Q: The target is a thioesterase from Hyphomonas, with this sequence: MNLFLRFMIVLLSALRSPVADDPLAPTRVTVPLWRFDHAFASAVPLHRIRSFTDLATINSVIHIGLGRLIRKNGWMPIIQVEAISQSGKLTCPGKVEIITRIVGWQDNYVCYVHDILVEGEAVAVSHMLARIIGRKGAKIGIDGIAKELGAPAESPELDVTFQAMIAESETGRALAGPARDAA

The starting binder is: GLRELVRIFYVPMVEAPYEELEFVDEEGNVVVVRVNRSPYGIPLSDESLRRIADATFEQIRAQ

The two are predicted to dock like this:
């Protein structure tokens, strides 16, 4: 089963579901691994997990009503940086489950955590820092978006991984110059 | 349309530069952290990716 077919299955399934009441509630995506069964005799490579977290993000964005707002307003979502940590091994992978939640936000940054599970056991965690950019690079305040979706206007406290990601991104912004950083 | 939805939500990072570090915890277990930067995002130096990986490992250790 190719990536496009998996994407379409996830997209259609998410669009059929009612919009979640709580945008901070976790969402779930299940990815069957039948195509890669022989490749997983030892462990799932981190680069394959990257494509699974893309599917999980799309599913989350639709389920919580954020996808509709992005489309309606012509916003541009960008994955800024993602850290994937793996401490477990996939010993008998039939499928991978990915539990995704928004854990915080700051300025136009949105912070996602993905828990990657095999047979109910966490084998990897992804910290994904995304940005939402307005038309012509206009700044977008996530506090207002969070309130519109029914989340608290104030973000929960960010963990040290996201604090580092934002700090390093802001350092990169300063080095890149004003014209590039208008967003 | 469906093509626009695919374009909006699919951001390929296949060619994105990354740093991958191996850490060893107090029990001797290996923890691998890979940090992927987006070619469409704010530029991040290799040193920035290493600092992010260090912070990620420290957070795992604190759990």
């Amino acid at each position: 089963m190719n990536l496009f077919l998996r994407f379409m299955i996830v997209l259609l399934s998410a669009l059929r579901s009612p919009v979640a009441d709580d945008p901070l509630a976790p969402t779930r995506v299940t990815v069957p691994l039948w195509r890669f069964d022989h490749a997983f005799a030892s462990a799932v490579p981190l680069h394959r997990i990257r494509s699974f977290t893309d599917l999980a993000t799309i599913n989350s964005v639709i389920h919580i009503g954020l996808g509709r707002l992005i489309r309606k307003n012509g916003w541009m979502p960008i994955i800024q940086v993602e850290a994937i940590s793996q401490s477990g091994k996939l010993t008998c992978p039939g499928k991978v489950e990915i539990i995704t939640r928004i854990v915080g936000w700051q300025d136009n940054y949105v912070c996602y955590v993905h828990d990657i599970l095999v047979e109910g056991e966490a084998v990897a965690v992804s910290h994904m820092l995304a940005r939402i950019i307005g038309r012509k690079g206009a700044k977008i305040g996530i506090d207002g978006i969070a309130k519109e979706l029914g989340a608290p206007a104030e973000s929960p406290e960010l963990d040290v991984t996201f604090q580092a990601m934002i700090a390093e991104s802001e350092t990169g912004r300063a080095l890149a110059g004003p014209a590039r950083d208008a967003a | 349309g469906l093509r626009e939805l695919v374009r909006i939500f699919y951001v390929p990072m296949v060619e994105a530069p990354y740093e991958e570090l191996e850490f060893v915890d107090e029990e001797g277990n290996v923890v691998v952290v890979r940090v992927n930067r987006s070619p469409y995002g704010i530029p991040l130096s290799d040193e920035s990716l290493r600092r992010i990986a260090d912070a990620t490992f420290e957070q795992i250790r604190a759990q």

A: Every structure and change in binding described here is predicted, not measured.

Q: The first trial pairs V33I, on the binder's second strand, with I52K, on its second helix. What happens?

A: Predicted binding stays about the same, so the starting design remains the current lead. The pose shifts, and position 33 moves from target S85 to A83. Binder I52 rested against target M165 and E168, whereas lysine finds no steady partner. The effects of the two edits cannot be separated.

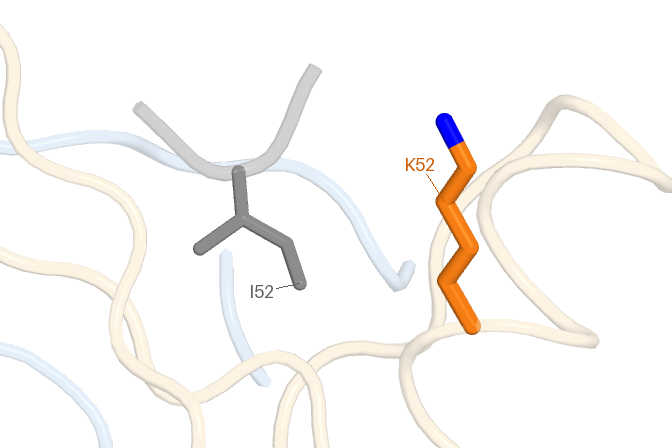
I52K, with the old binder laid onto the new pose, the old side chain gray and the new orange; target residues, otherwise blue, are too distant to appear. Throughout, dashed lines are the polar contacts of just the one model drawn; the discussion ignores those that don't recur across predictions.

Q: What about R51E, on the second helix?

A: The binder is predicted to bind more weakly, and the edit is dropped. Arginine formed a salt bridge with target E168. Glutamate still touches that residue but puts negative charge beside negative charge, which probably explains the loss.

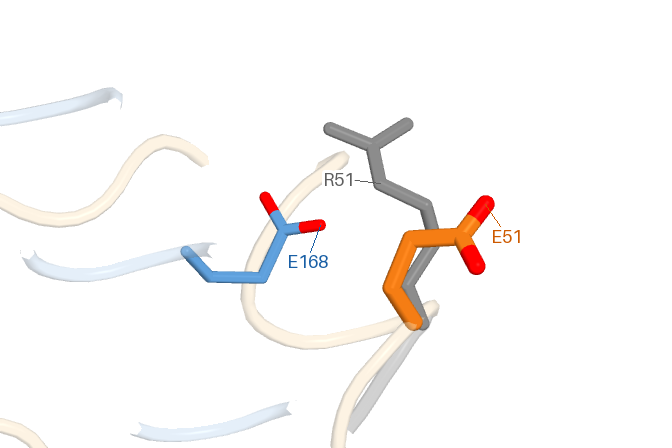
R51E beside target E168.

Q: And F9L, on the first helix?

A: There is little predicted change, so phenylalanine stays. Its ring lies against target F7, I58, V61 and G67, while leucine meets I62 and I70 instead. This greasy surface appears to accept either hydrophobic side chain.

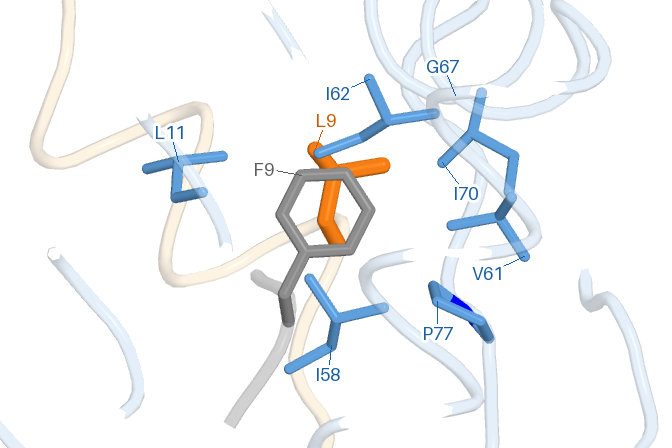
F9L among target residues including I58, V61, I62 and I70.

Q: What does N36Y do on the second strand?

A: This design is predicted to bind more tightly and becomes the current lead. Like asparagine, tyrosine touches target R50 and makes a backbone hydrogen bond with E82. Its broad ring may cover the arginine better, though the unchanged partners leave the cause uncertain. Elsewhere, binder L2 gains target L11 and binder F9 gains target P77.

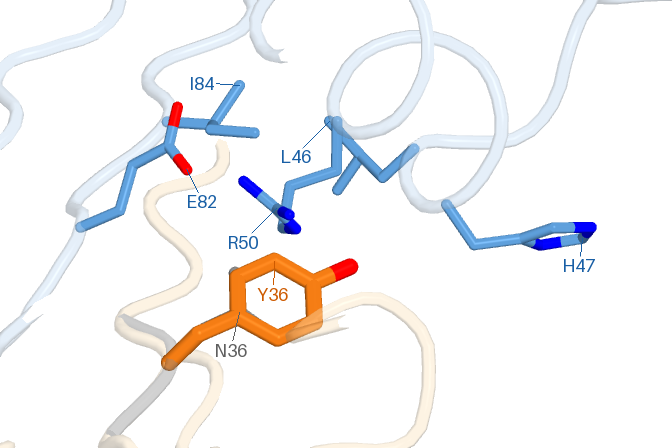
N36Y with target L46, H47, R50, E82 and I84.

Q: How about V35N on that strand, together with Y40D in the following loop?

A: The pair is predicted to bind more tightly, and both edits join N36Y in the current lead. Valine sat against target A83, while asparagine only grazes Q80. At position 40, tyrosine just brushed target I78, whereas aspartate lies against M76 and I133 and hydrogen bonds through its backbone to R131.

The pose also shifts, sliding the binder's strand along the target's, so that binder Y36 pairs with the backbone of target Q80 instead of E82. That realignment may underlie the gain, but neither edit can take the credit alone.

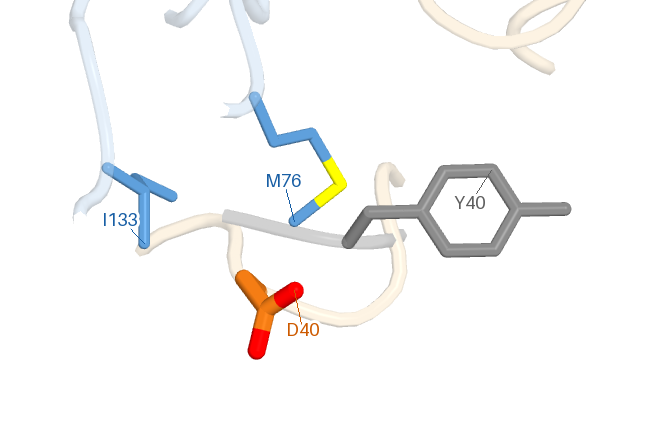
Y40D near target M76 and I133, with the old binder laid onto the new pose.

Q: What comes of A55V, on the second helix?

A: Binding is expected to be much the same, and alanine is kept. It skims target V160, T161 and A164, while the larger valine settles against V160 and A164. Binder I52 meanwhile loses target V81, so the closer fit may be offset nearby.

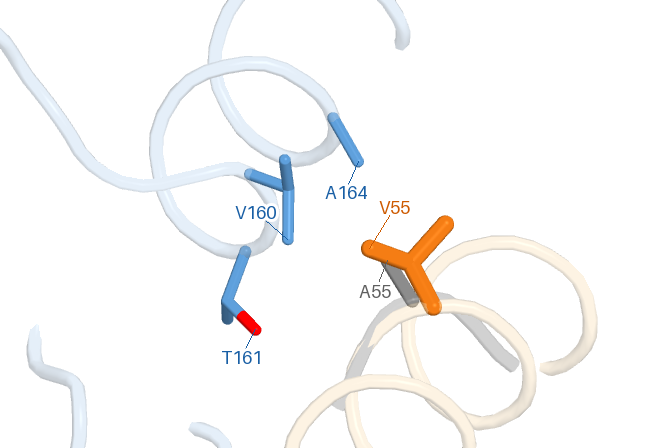
A55V facing target V160, T161 and A164.

Q: And Y18F on the first strand, with Q59R near the end of the second helix?

A: The prediction hardly moves, and neither is adopted. Binder Y18 touched target R50, but phenylalanine, lacking the hydroxyl, holds no lasting contact. Binder Q59 hydrogen bonded to target D159 and T161; arginine gives up those bonds and leans on H127 and D159.

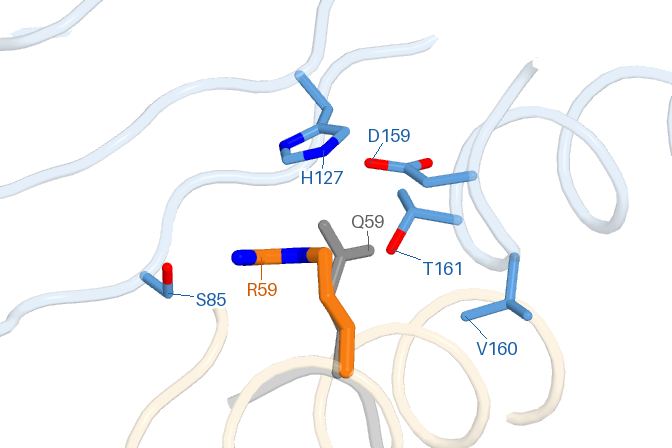
Q59R with target S85, H127, D159, V160 and T161.

Q: What if Q59R comes with T56E, on the same helix?

A: That variant is predicted to bind about as tightly as the current lead, which stays. Glutamate retains threonine's hydrogen bond to target T161 and also bonds to S85. Arginine now touches only target H127. The new bond might compensate for those lost at position 59, or these polar contacts may simply contribute little.

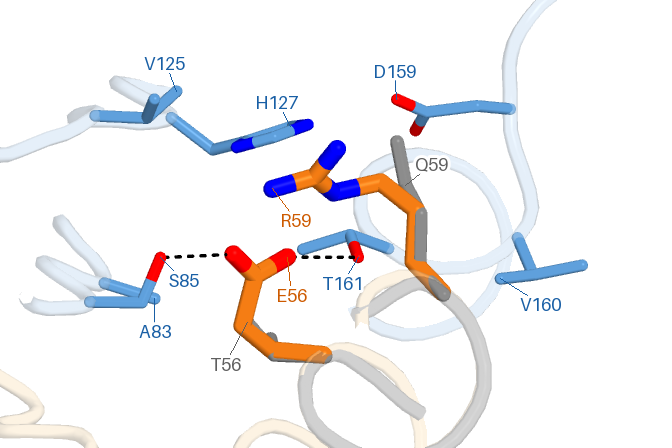
Q59R and T56E near target residues including S85, H127 and T161.

Q: How does L21I, on the first strand, fare?

A: Predicted binding is essentially unchanged, so leucine remains. Neither side chain has a steady contact with the target, and exchanging such similar residues gives the interface nothing new.

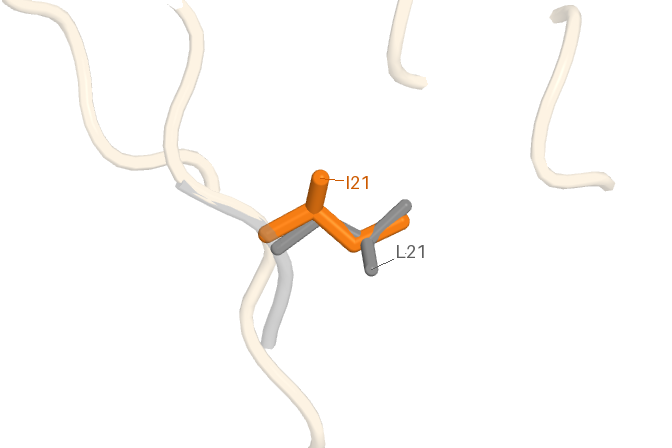
L21I, with no target residue near enough to draw.

Q: What about P12V in the first helix, combined with R51Q?

A: Together they leave predicted binding about level and are set aside. Proline lightly touched target P77 and I78, while valine rests on M76. Glutamine stays against target E168 without the salt bridge. Compared with R51E, this suggests that avoiding repulsion matters more than keeping the bridge, although P12V could be masking a cost.

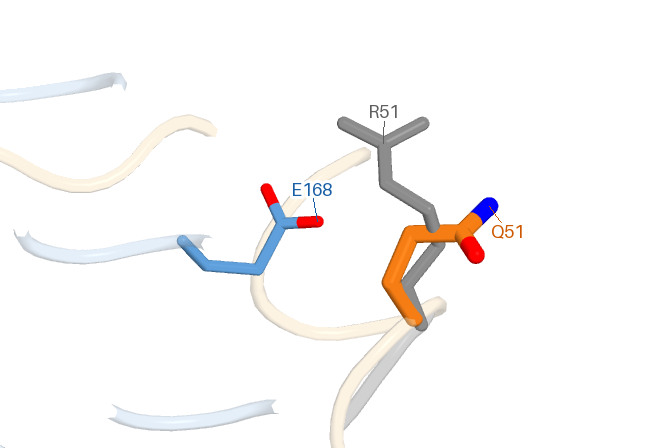
R51Q beside target E168.

Q: What happens with D40Y and Q59E?

A: No clear difference in binding is predicted, and the current lead holds. The restored tyrosine keeps aspartate's contacts with target M76 and I133 and the backbone bond to R131, and adds G137. Glutamate at 59 still bonds to target T161 but sits near the like charge of D159. Aspartate at 40 thus seems dispensable, hinting that V35N mattered in the earlier pair, though Q59E clouds the comparison.

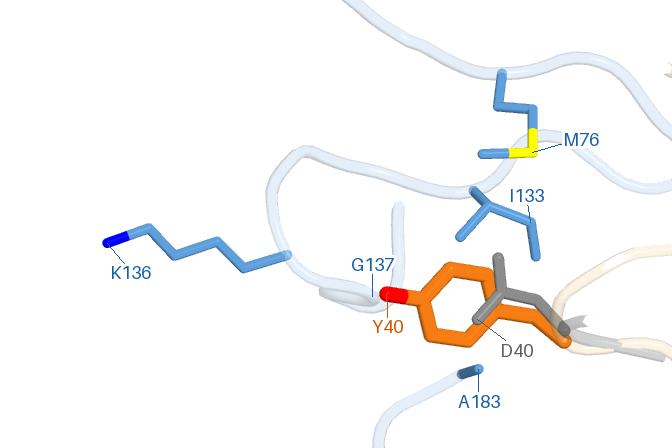
D40Y with target residues including M76, I133 and G137.

Q: And E4F, on the first helix?

A: With this edit the binder is predicted to bind more weakly, so glutamate stays. Both side chains touch target R71, but binder I8 loses that arginine, binder F9 loses target G67, and binder D40 loses target M76. The bulky ring may disturb how the helix and loop sit, or the missing negative charge may matter.

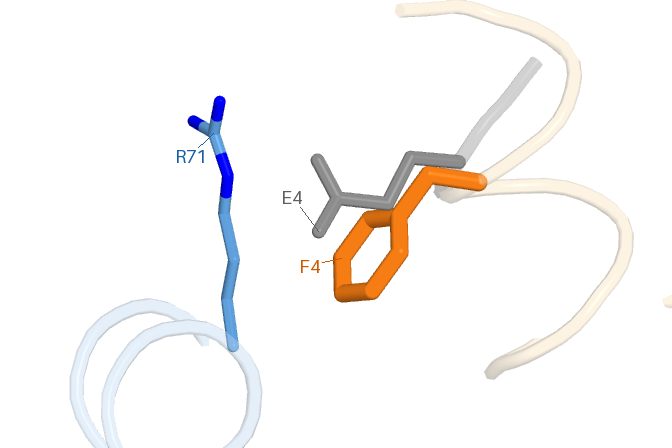
E4F beside target R71.

Q: What does Q59A do?

A: It makes little difference to predicted binding and is not carried forward. Alanine loses glutamine's hydrogen bonds to target D159 and T161 and scarcely reaches V160. Those bonds probably add little, as often happens near a helix end where water competes for them.

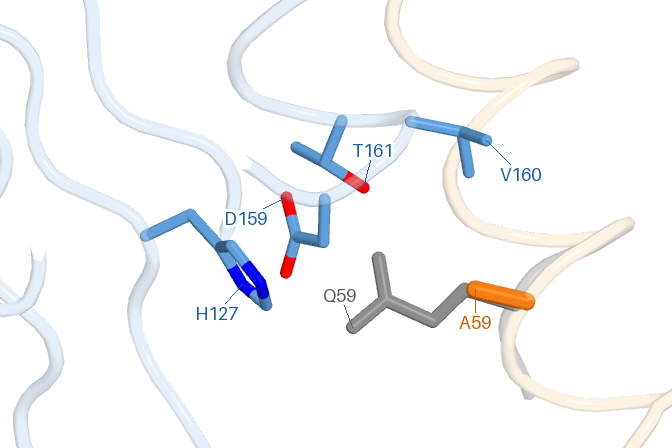
Q59A with target H127, D159, V160 and T161.

Q: How about Y18W with L44M, in the loop before the second helix?

A: Modelled binding is similar, and neither is kept. Tryptophan loses tyrosine's contact with target R50, as phenylalanine did. Methionine meets target V81 and E168 just as leucine does, so it appears to fill the same role.

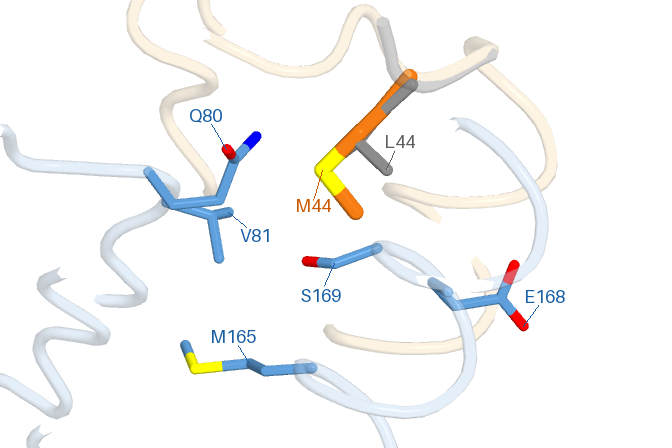
L44M among target residues including V81 and E168.

Q: And E4K?

A: The binder is predicted to bind about as tightly as before, and the current lead is retained. Lysine touches target R71 as glutamate did, despite bringing a like charge close. Lost negative charge is therefore an unlikely explanation for E4F, as is the contact between binder F9 and target G67, which disappears here too. The ring's shape or hydrophobicity is the likelier cause.

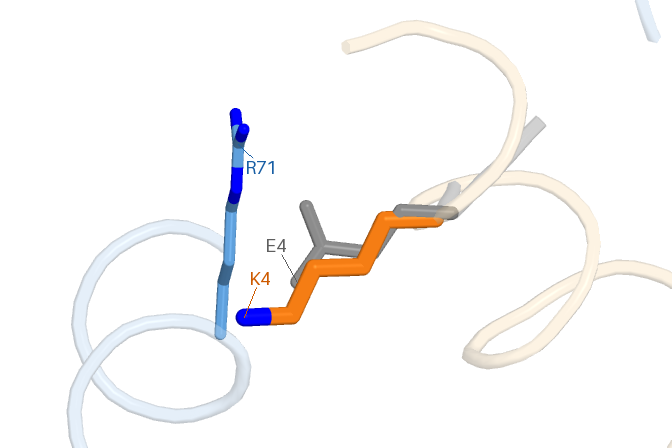
E4K beside target R71.

Q: Which design comes out best overall?

A: The one carrying V35N, N36Y and Y40D, which is predicted to bind far more tightly than the start, with a confidently modelled interface: GLRELVRIFYVPMVEAPYEELEFVDEEGNVVVVRNYRSPDGIPLSDESLRRIADATFEQIRAQ

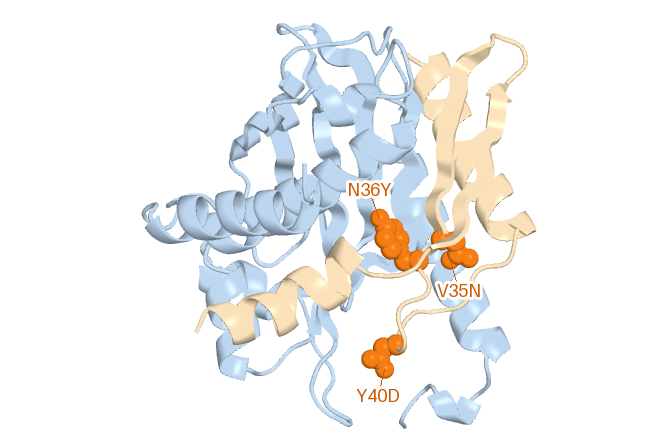
The whole final complex, with the target pale blue, the binder pale orange and the side chains changed by V35N, N36Y and Y40D as orange spheres.

Q: What does this target want from a binder?

A: The predictions favor a strand whose backbone, at binder positions 30, 32, 34 and 36, pairs with target Q86, I84, E82 and Q80. They favor tyrosine at 36 against target R50, and asparagine at 35 alongside aspartate, or apparently tyrosine, at 40.

Hydrophobic side chains flank that strand. Binder F9, Y10 and M13 cover the patch around target F7, I58 and P77, while binder I42, L44 and I52 lie around target Q80, V81 and M165. Binder position 51 suits arginine, or possibly glutamine, opposite target E168. Position 4 suits a flexible polar residue of either charge, and position 59 tolerates variety. The changes to avoid, by these predictions, are a negative charge at 51 and phenylalanine at 4.